# Substitutions in an antibody Fv modelled against an ArsR/SmtB family transcription factor

The target is an ArsR/SmtB family transcription factor from the Bacillus cereus group: MKGKEKKMNTKGSNIKVAIEDLEMIRTLSHPVRMQIAVELTLHTEYHVADLMGILDLPQADVSTALKYLRGKNIVAFRQEGQRRYYRLNNEKIRKIVEILI

The starting Fv, with each chain numbered sequentially: VH: EVKLEESGGGLVQPGGSMKLSCVASRFDLKYYTINWVRQSPEKGLEWVAQIRKISLNYATHYAESVKGRFTISRDDSKSSVYLQMNNLRAEDTGIYYCTGGAFDNWGQGTLVTVSA VL: DIVMTQAAPSVPVTPGESVSISCRSSKSLEDYFYGDALYWFLQRPGQSPQLLIYRATNRLSGVPDRFSGSGSGTAFTLRISRVEAEDVGVYYCMQNKEVPLTFGAGTKLELK

Computed backbone of the complex, before any changes:
């Protein structure tokens, strides 16, 4: 039998990126999702219709991107009547975006 | 739902002036680029003018056929975009639509007739 | 200026048939991030233009899936499978790559 898990340490350092952080990077490798993260770094919050204008995209595209980002806990919203106001909900993402712009 | 509604069309003599309005509802207009597009039997759909959103400094652009005669402007506090049309010609006759930068929302149009 | 060419001014069709409408641009409409800057509209008699396809291949929500867009660069196609009576009207392509924005002359879909 091979040397168990202990020999697997020869594959590099013991420092690993968390799966959540890897998924976060993968999530941002999409133009619309990245641009939403950028806009929410520059401005505290936006309604869906604001982002539609900012991105020049139909509602379905913006809503789908926001739903995906929310599912990854990258954005969150507050409800005010019938309107949802989205904000960035991840400090690592804010820092990454700040480095990139 | 984003909604746009045009008004201000009618009959005008050659050389006359007319001002069209496009009223927006259910969104903050300052984030939106707005276009005027007209339609005539001779030329089909023809883009006329554009006023860009706040992030692009509200820059304006015009079709060559209307440059110098038409002025697009906006008043975000009234959720409105305007098209001032001066020195009108017969070829300016048509239905005038306003539409956003994604082109997924169009008003019903307003008819402009330039006739002696 | 980018010239948009729709070679066929009209296409007669029988309900249930499939049809393709072509559009060519005089300059590449390629956009690396968001898809080619090509838009397809239907205008039914007496109505405003209605967006069907944006960024060359994206069907607008609420548009039937029998409509599809394809192509890239300078050549684009709108396909309508199993044409229905409500599909009659004029189909326009438009470029939004640069000002002035320009439309094709339109292709009229007519029932035989």
């Amino acid at each position: 039998m091979k040397g168990k898990e202990k020999k697997m340490n020869t594959k590099g350092s013991n420092i690993k990126v968390a799966i959540e952080d890897l998924e976060m990077i993968r999530t941002l490798s999409h133009p619309v999702r990245m641009q939403i993260a950028v806009e929410l770094t520059l401005h505290t919050e936006y309604h869906v219709a604001d982002l539609m204008g900012i991105l020049d995209l139909p509602q379905a595209d913006v809503s789908t991107a926001l739903k995906y980002l929310r599912g990854k806990n990258i954005v969150a919203f507050r409800q005010e009547g019938q309107r949802r106001y989205y904000r960035l909900n991840n400090e690592k993402i804010r820092k990454i975006v700040e480095i990139l712009i | 739902e984003v909604k746009l509604e045009e008004s201000g069309g009618g009959l005008v003599q050659p050389g006359g002036s007319m001002k069209l309005s496009c009223v927006a509802s259910r969104f903050d207009l300052k984030y939106y680029t707005i276009n005027w597009v007209r339609q005539s039997p001779e030329k089909g759909l023809e883009w006329v003018a554009q006023i860009r959103k706040i992030s692009l400094n509200y820059a304006t652009h015009y079709a060559e056929s209307v440059k110098g005669r038409f002025t697009i402007s906006r008043d975000d506090s009234k959720s409105s975009v305007y098209l001032q049309m001066n020195n009108l010609r017969a070829e300016d006759t048509g239905i005038y639509y306003c539409t956003g930068g994604a082109f997924d929302n169009w008003g019903q149009g307003t008819l402009v007739t330039v006739s002696a | 200026d980018i010239v948009m060419t729709q070679a066929a001014p009209s296409v007669p069709v029988t309900p249930g048939e499939s049809v393709s409408i072509s559009c060519r641009s005089s300059k590449s409409l390629e956009d690396y991030f968001y898809g080619d800057a090509l838009y397809w509209f239907l205008q039914r008699p007496g109505q405003s233009p209605q967006l069907l396809i944006y960024r060359a291949t994206n069907r607008l929500s609420g548009v039937p899936d029998r409509f599809s867009g394809s192509g890239s660069g300078t050549a684009f196609t709108l396909r309508i499978s199993r044409v229905e009576a409500e599909d009659v009207g004029v189909y326009y392509c438009m470029q939004n790559k640069e000002v002035p924005l320009t439309f094709g002359a339109g292709t009229k879909l007519e029932l035989k």

Nothing here has been measured; every structure and every effect on binding is a prediction.

## Alanine in place of heavy Tyr32

Is a mutant with alanine in place of heavy Tyr32 worth pursuing? No, it is predicted to bind far worse than its parent, the starting design.

From CDR-H1, the tyrosine lies against Met52 and Gly53 in a target helix and hydrogen-bonds to the backbone of the target's Ala49. Glycine has no side chain, so it leaves room for a ring to come close to the helix. Alanine offers neither the ring nor the hydroxyl, which probably explains why the mutant cannot be placed reliably on the target.

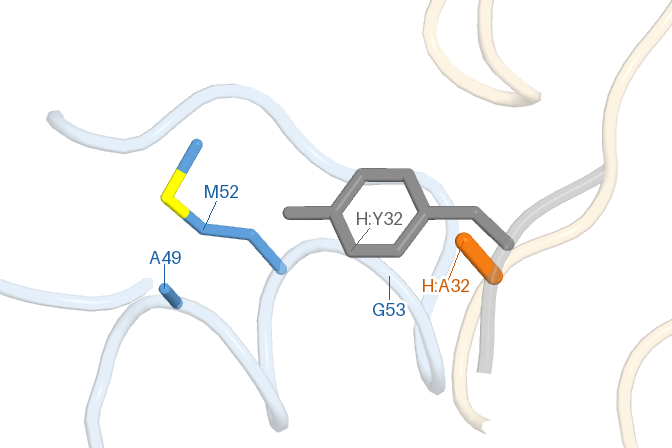
Alanine in place of heavy Tyr32 near target Ala49, Met52 and Gly53, with the old side chain gray, the new one orange and target residues blue. Dashes in these pictures mark polar contacts in a single prediction; the text goes by what most predictions agree on, which may be fewer bonds.

## Phenylalanine in place of heavy Ala102

Does phenylalanine in place of heavy Ala102 give better predicted affinity than the parent has? No, far poorer.

This CDR-H3 alanine nestles against Asp56 and Leu57 in a target loop. With phenylalanine, no dependable binding arrangement emerges. Where a methyl group already reaches the target, a benzyl group may simply have nowhere to go.

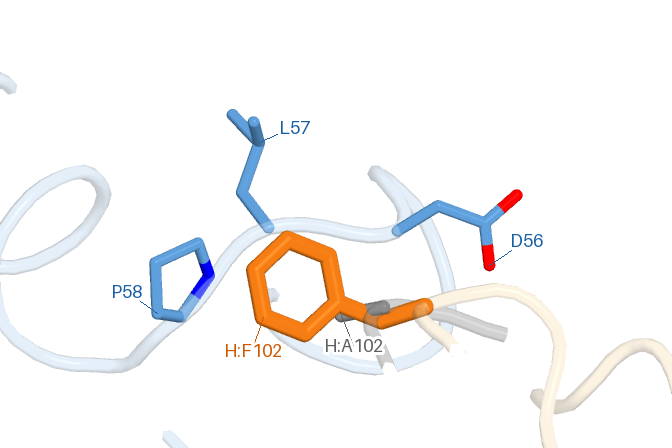
Phenylalanine in place of heavy Ala102, with target Asp56, Leu57 and Pro58.

## Arginine in place of heavy Thr33, proline in place of light Phe33

In what direction, if any, do arginine in place of heavy Thr33 and proline in place of light Phe33 move predicted binding? Upward, and this mutant becomes the parent.

The CDR-H1 threonine has no lasting contact with the target. The longer, positively charged arginine reaches the target's Asp56, lies against it and forms a salt bridge, joining the one that heavy Lys53 makes in the starting design. In CDR-L1, proline touches the target's Pro31, as phenylalanine does. The added charge pair is an attractive explanation, but the substitutions arrive together, so neither can take the credit alone.

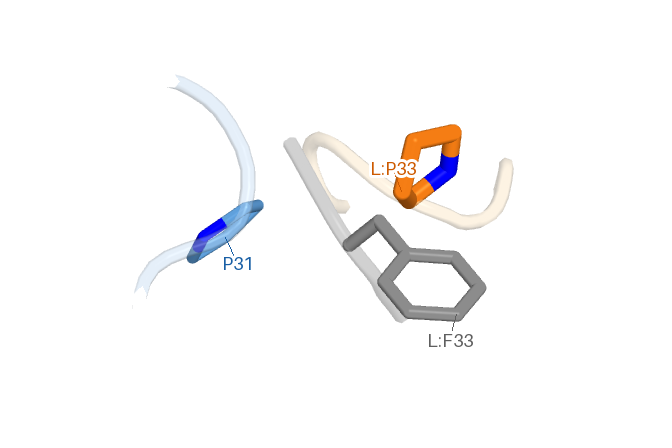
Proline in place of light Phe33, with target Pro31.

## Proline in place of light Ser61

Should proline in place of light Ser61 be avoided? No, it boosts predicted binding, and it is carried into the next parent.

The CDR-L2 serine only grazes Ala60, in a target helix. Proline settles against that residue, although neighboring light Leu60 loosens its hold on the target's Pro58. A compact nonpolar ring is a natural partner for an alanine methyl, and it may also steady the antibody loop.

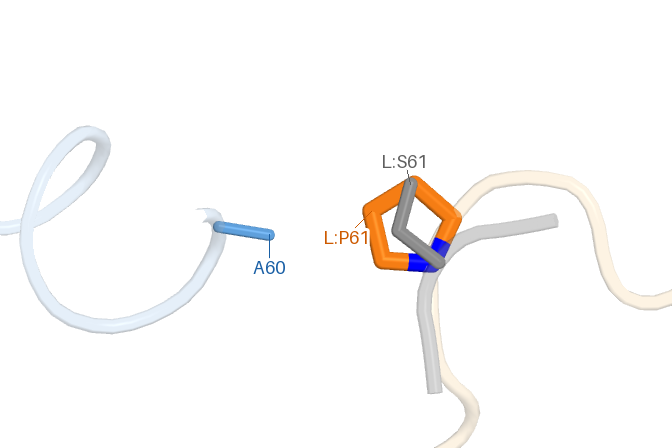
Proline in place of light Ser61, with target Ala60.

## Isoleucine in place of light Tyr34

Does isoleucine in place of light Tyr34 make a weaker binder in the model? Yes, a much weaker one.

In the parent, this CDR-L1 tyrosine spans the target's helical Pro31, Val32 and Gln35 and also reaches Leu57 in the loop. The isoleucine mutant finds no convincing fit. Hydrophobicity alone seems insufficient, since a short, branched side chain is unlikely to cover the same breadth of surface.

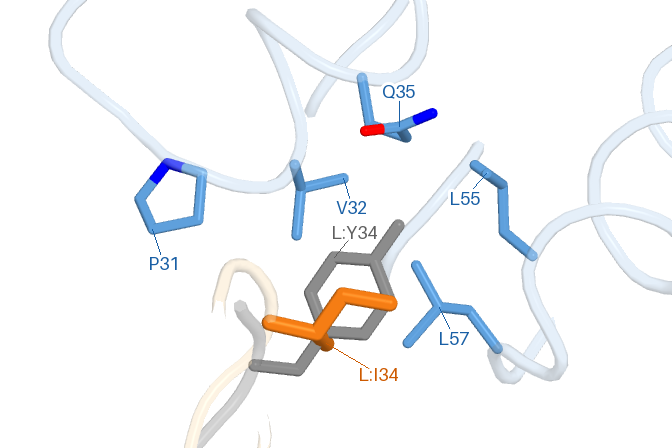
Isoleucine in place of light Tyr34, with target Pro31, Val32, Gln35, Leu55 and Leu57.

## Phenylalanine in place of heavy Tyr32, tryptophan in place of light Tyr39

Is it worth pursuing phenylalanine in place of heavy Tyr32 together with tryptophan in place of light Tyr39? No, the computed binding is far worse.

Phenylalanine still covers the target's Ala49, Met52 and Gly53, but without a hydroxyl it loses the backbone hydrogen bond. In CDR-L1, Tyr39 brushes the target's Asp56, whereas tryptophan makes no steady contact. Light Pro33 moves closer to target Pro31, while light Tyr34 lets go of target Val32, Gln35 and Leu57. The missing hydrogen bond and a disturbed CDR-L1 are both plausible causes, and this mutant cannot separate them.

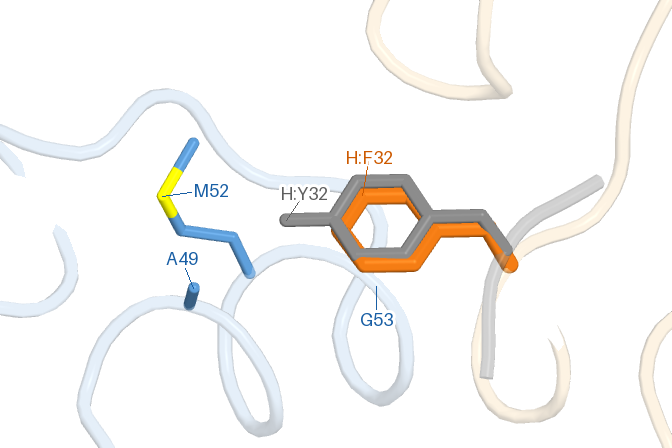
Phenylalanine in place of heavy Tyr32, with target Ala49, Met52 and Gly53.

## Alanine in place of light Pro33

Does alanine in place of light Pro33 improve on the parent's predicted affinity? No, it falls far short.

In the current parent this proline only skims the target's Pro31, and alanine does the same, so the contacts do not explain the loss. Proline restricts the backbone and may help shape CDR-L1, but that is conjecture.

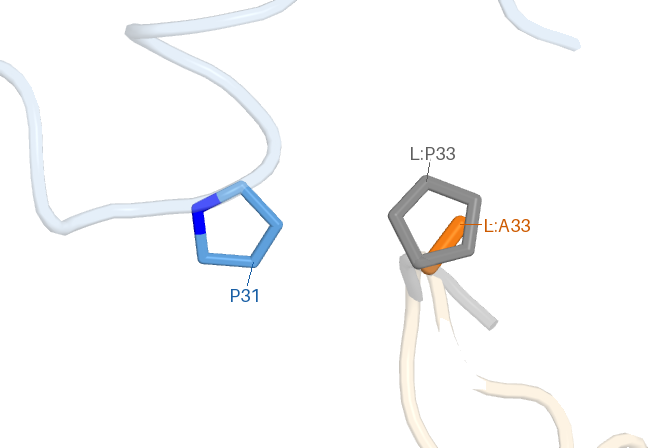
Alanine in place of light Pro33, with target Pro31.

## Asparagine in place of light Tyr54

Which way, if at all, does asparagine in place of light Tyr54 move modelled binding? Sharply downward.

This framework tyrosine rests against the target's Pro58 and Asp61 and hydrogen-bonds to the aspartate. Asparagine keeps the hydrogen bond and the Pro58 contact but no longer lies against Asp61. Light Tyr34 also loses target Val32, Gln35 and Leu57, though light Pro33 gains contact with target Pro31. A hydrogen bond alone appears not to replace the ring, which may help seat the light chain.

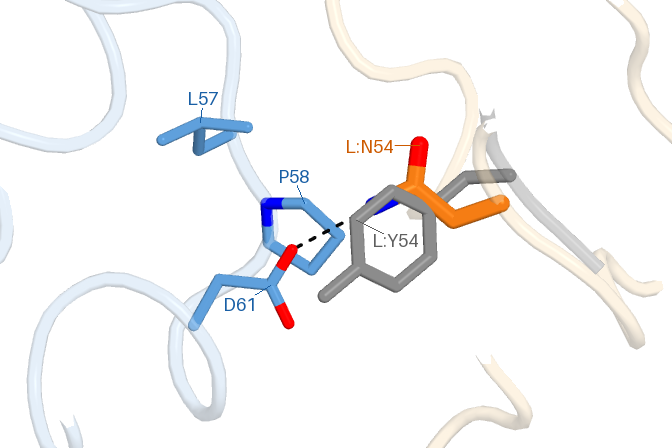
Asparagine in place of light Tyr54, with target Leu57, Pro58 and Asp61.

## Serine in place of heavy Gly101

Should serine in place of heavy Gly101 be avoided? Yes, predicted binding drops steeply.

The CDR-H3 glycine makes only glancing contact with the target's Asp56. Serine adds very little bulk, yet the modelled complex becomes uncertain. Perhaps there is no spare room here, or the loop needs a backbone conformation that glycine adopts most easily.

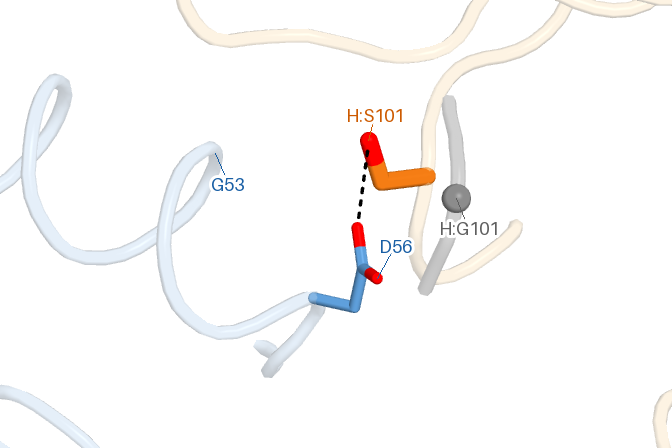
Serine in place of heavy Gly101, with target Gly53 and Asp56.

## Isoleucine in place of light Pro33, tryptophan in place of light Leu60

Do isoleucine in place of light Pro33 and tryptophan in place of light Leu60 weaken predicted binding? Yes, greatly.

Both original residues are at the margin of contact, the proline with the target's Pro31 and the CDR-L2 leucine with its Pro58. The mutant has no trustworthy placement from which to read new contacts. Losing the proline may be costly, as it is with alanine, but the bulky tryptophan could also be responsible.

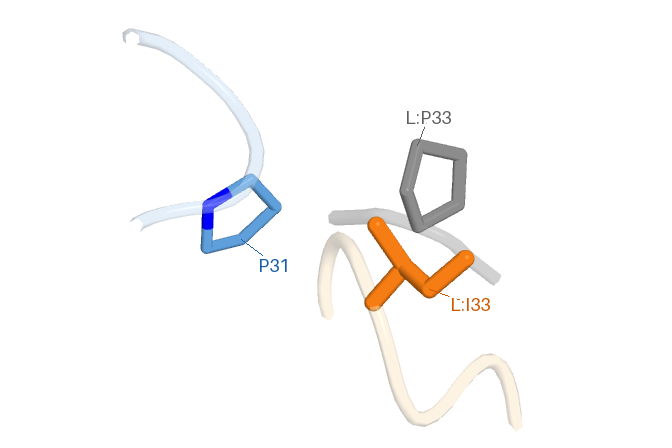
Isoleucine in place of light Pro33, with target Pro31.

## Glutamine in place of light Leu60, isoleucine in place of light Pro61

Is a mutant with glutamine in place of light Leu60 and isoleucine in place of light Pro61 worth pursuing? No, it is expected to bind worse.

Glutamine, like leucine, hardly meets the target's Pro58. Isoleucine gives up the proline's snug contact with the target's Ala60 and merely brushes it, much as serine does in the starting design. That fits a preference for proline at light position 61, although the glutamine may contribute to the decline.

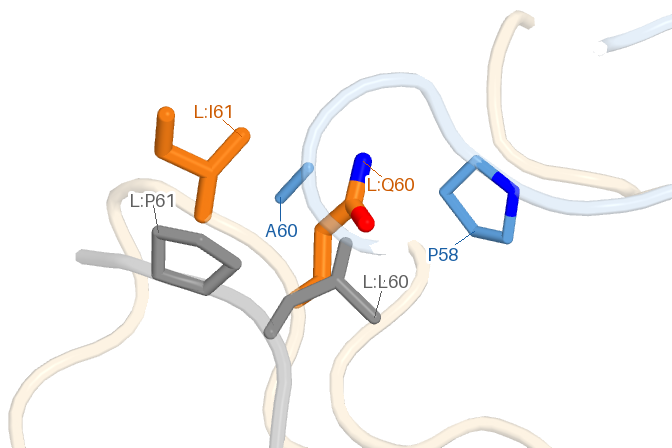
Glutamine in place of light Leu60 and isoleucine in place of light Pro61, with target Pro58 and Ala60.

## Methionine in place of light Tyr54

Does methionine in place of light Tyr54 give better computed affinity than the parent? No, much poorer.

Methionine retains contact with the target's Pro58 but loses both the packing and the hydrogen bond with Asp61. Light Pro33 gains contact with target Pro31, while heavy Tyr32 loses its packing against target Ala49 and light Tyr34 slips off target Val32 and Gln35. Taken with asparagine, this suggests that the site needs a broad ring and a polar tip together, as tyrosine provides.

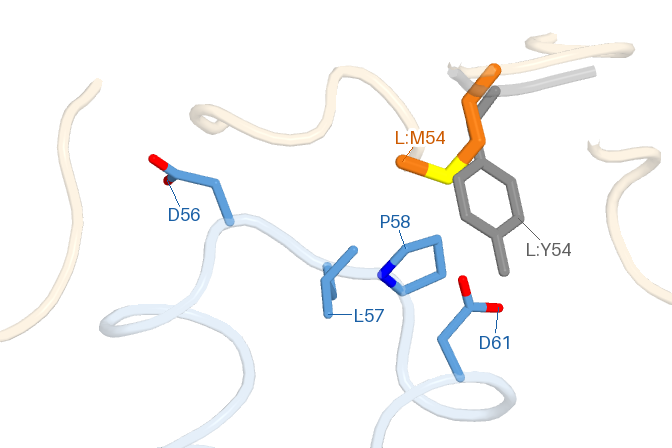
Methionine in place of light Tyr54, with target Asp56, Leu57, Pro58 and Asp61.

## Tyrosine in place of heavy Gly101

In what direction does tyrosine in place of heavy Gly101 take predicted binding? A long way down.

The ring makes fuller contact with the target's Asp56 than glycine does, but heavy Arg33 and Ala102 both stop packing against that residue. Light Tyr34 loses target Gln35, and light Pro33 gains target Pro31. The new contact seems to come at the expense of established ones. Since even serine fares badly, this position probably has little tolerance for a side chain.

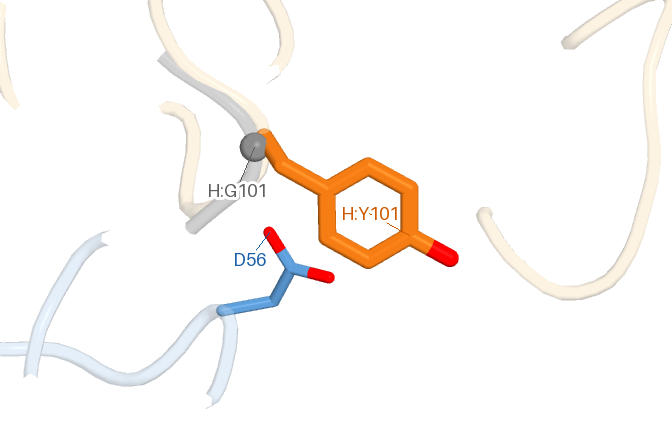
Tyrosine in place of heavy Gly101, with target Asp56.

## Valine in place of heavy Tyr32, tyrosine in place of heavy Gly101

Should valine in place of heavy Tyr32, combined with tyrosine in place of heavy Gly101, be avoided? Yes, modelled binding falls heavily.

No reliable complex emerges. Valine has neither a ring to cover the target's Met52 and Gly53 nor a donor for the backbone of its Ala49. However, tyrosine at heavy position 101, beside target Asp56, is already very damaging alone, so the valine's share is unknown.

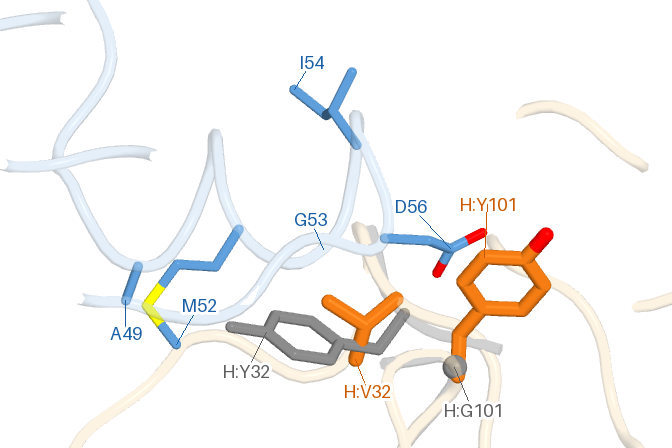
Valine in place of heavy Tyr32 and tyrosine in place of heavy Gly101, laid onto the parent's pose, with target Ala49, Met52, Gly53, Ile54 and Asp56.

## Tryptophan in place of heavy Tyr32

Does tryptophan in place of heavy Tyr32 make a weaker predicted binder? No, a stronger one, and it becomes the parent.

Tryptophan no longer packs against the target's Ala49, but it preserves the hydrogen bond to that residue's backbone and still lies over Met52 and Gly53. Elsewhere, heavy Asp104 gains a hydrogen bond to the backbone of target Gln59, and heavy Ala102 loses contact with target Asp56. Like tyrosine, and unlike alanine, phenylalanine or valine, tryptophan joins an aromatic face to a hydrogen-bond donor. Its advantage may come from the broader ring or from the new bond in CDR-H3.

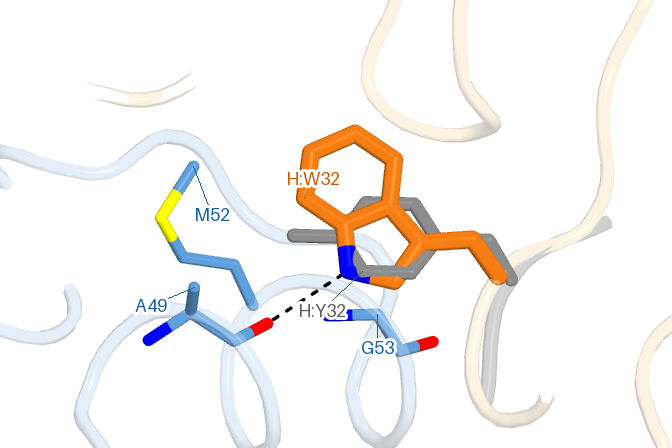
Tryptophan in place of heavy Tyr32, with target Ala49, Met52 and Gly53.

## Tyrosine in place of heavy Asp104, tryptophan in place of light Tyr34

Is tyrosine in place of heavy Asp104, along with tryptophan in place of light Tyr34, worth pursuing? No, the pair is predicted to bind worse than the parent.

In CDR-H3, tyrosine stays against the target's Pro58 but forfeits the aspartate's hydrogen bond to the Gln59 backbone. In CDR-L1, tryptophan keeps target Pro31 and Gln35 but misses Val32 and Leu57. Heavy Ala102 trades target Pro58 for Asp56, heavy Arg33 stops packing against Asp56, and light Pro33 gains target Pro31. Both larger side chains do less than those they replace, so either could account for the loss.

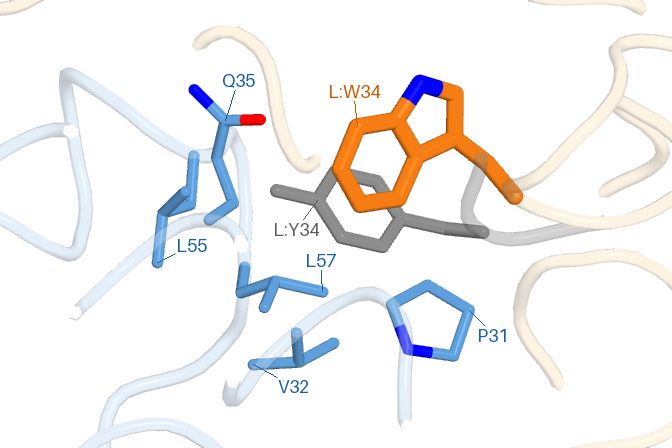
Tryptophan in place of light Tyr34, with target Pro31, Val32, Gln35, Leu55 and Leu57.

## The resulting design and what the target wants

The best design carries heavy Trp32 and Arg33 and light Pro33 and Pro61. It is predicted to bind far better than the starting Fv, with a confidently modelled interface.

Its sequence is: VH: EVKLEESGGGLVQPGGSMKLSCVASRFDLKYWRINWVRQSPEKGLEWVAQIRKISLNYATHYAESVKGRFTISRDDSKSSVYLQMNNLRAEDTGIYYCTGGAFDNWGQGTLVTVSA VL: DIVMTQAAPSVPVTPGESVSISCRSSKSLEDYPYGDALYWFLQRPGQSPQLLIYRATNRLPGVPDRFSGSGSGTAFTLRISRVEAEDVGVYYCMQNKEVPLTFGAGTKLELK

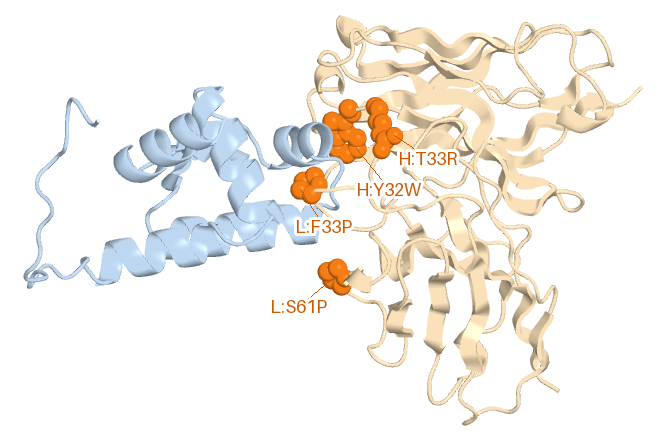
The whole final complex, with the target pale blue, the binder pale orange and side chains that differ from the start as orange spheres.

On the heavy chain, the predictions favor an aromatic donor at position 32, tryptophan over tyrosine, to cover target Met52 and Gly53 and bond to the Ala49 backbone. The target's Asp56 is met by positive charge from heavy Arg33 and Lys53, though the arginine is never tested alone. Heavy Gly101 and Ala102 are best left small beside the target's loop from Asp56 to Pro58, while heavy Asp104 bonds to the target's Gln59 backbone. Heavy Tyr31, against target Tyr46, Asp50 and Ile54, remains untested, as does heavy Asp28, which sits near the like charge of target Asp50.

On the light chain, the predictions favor tyrosine at position 34, spanning target Pro31, Val32, Gln35 and Leu57, and at position 54, engaging target Pro58 and Asp61. They also favor proline at position 61, against target Ala60, and proline over alanine at position 33, which in the final model touches target Gln35.

The changes they discourage are added bulk at heavy positions 101 and 102, removal of either light-chain proline, and replacement of the key aromatic residues with side chains that offer only hydrophobicity or only a hydrogen bond.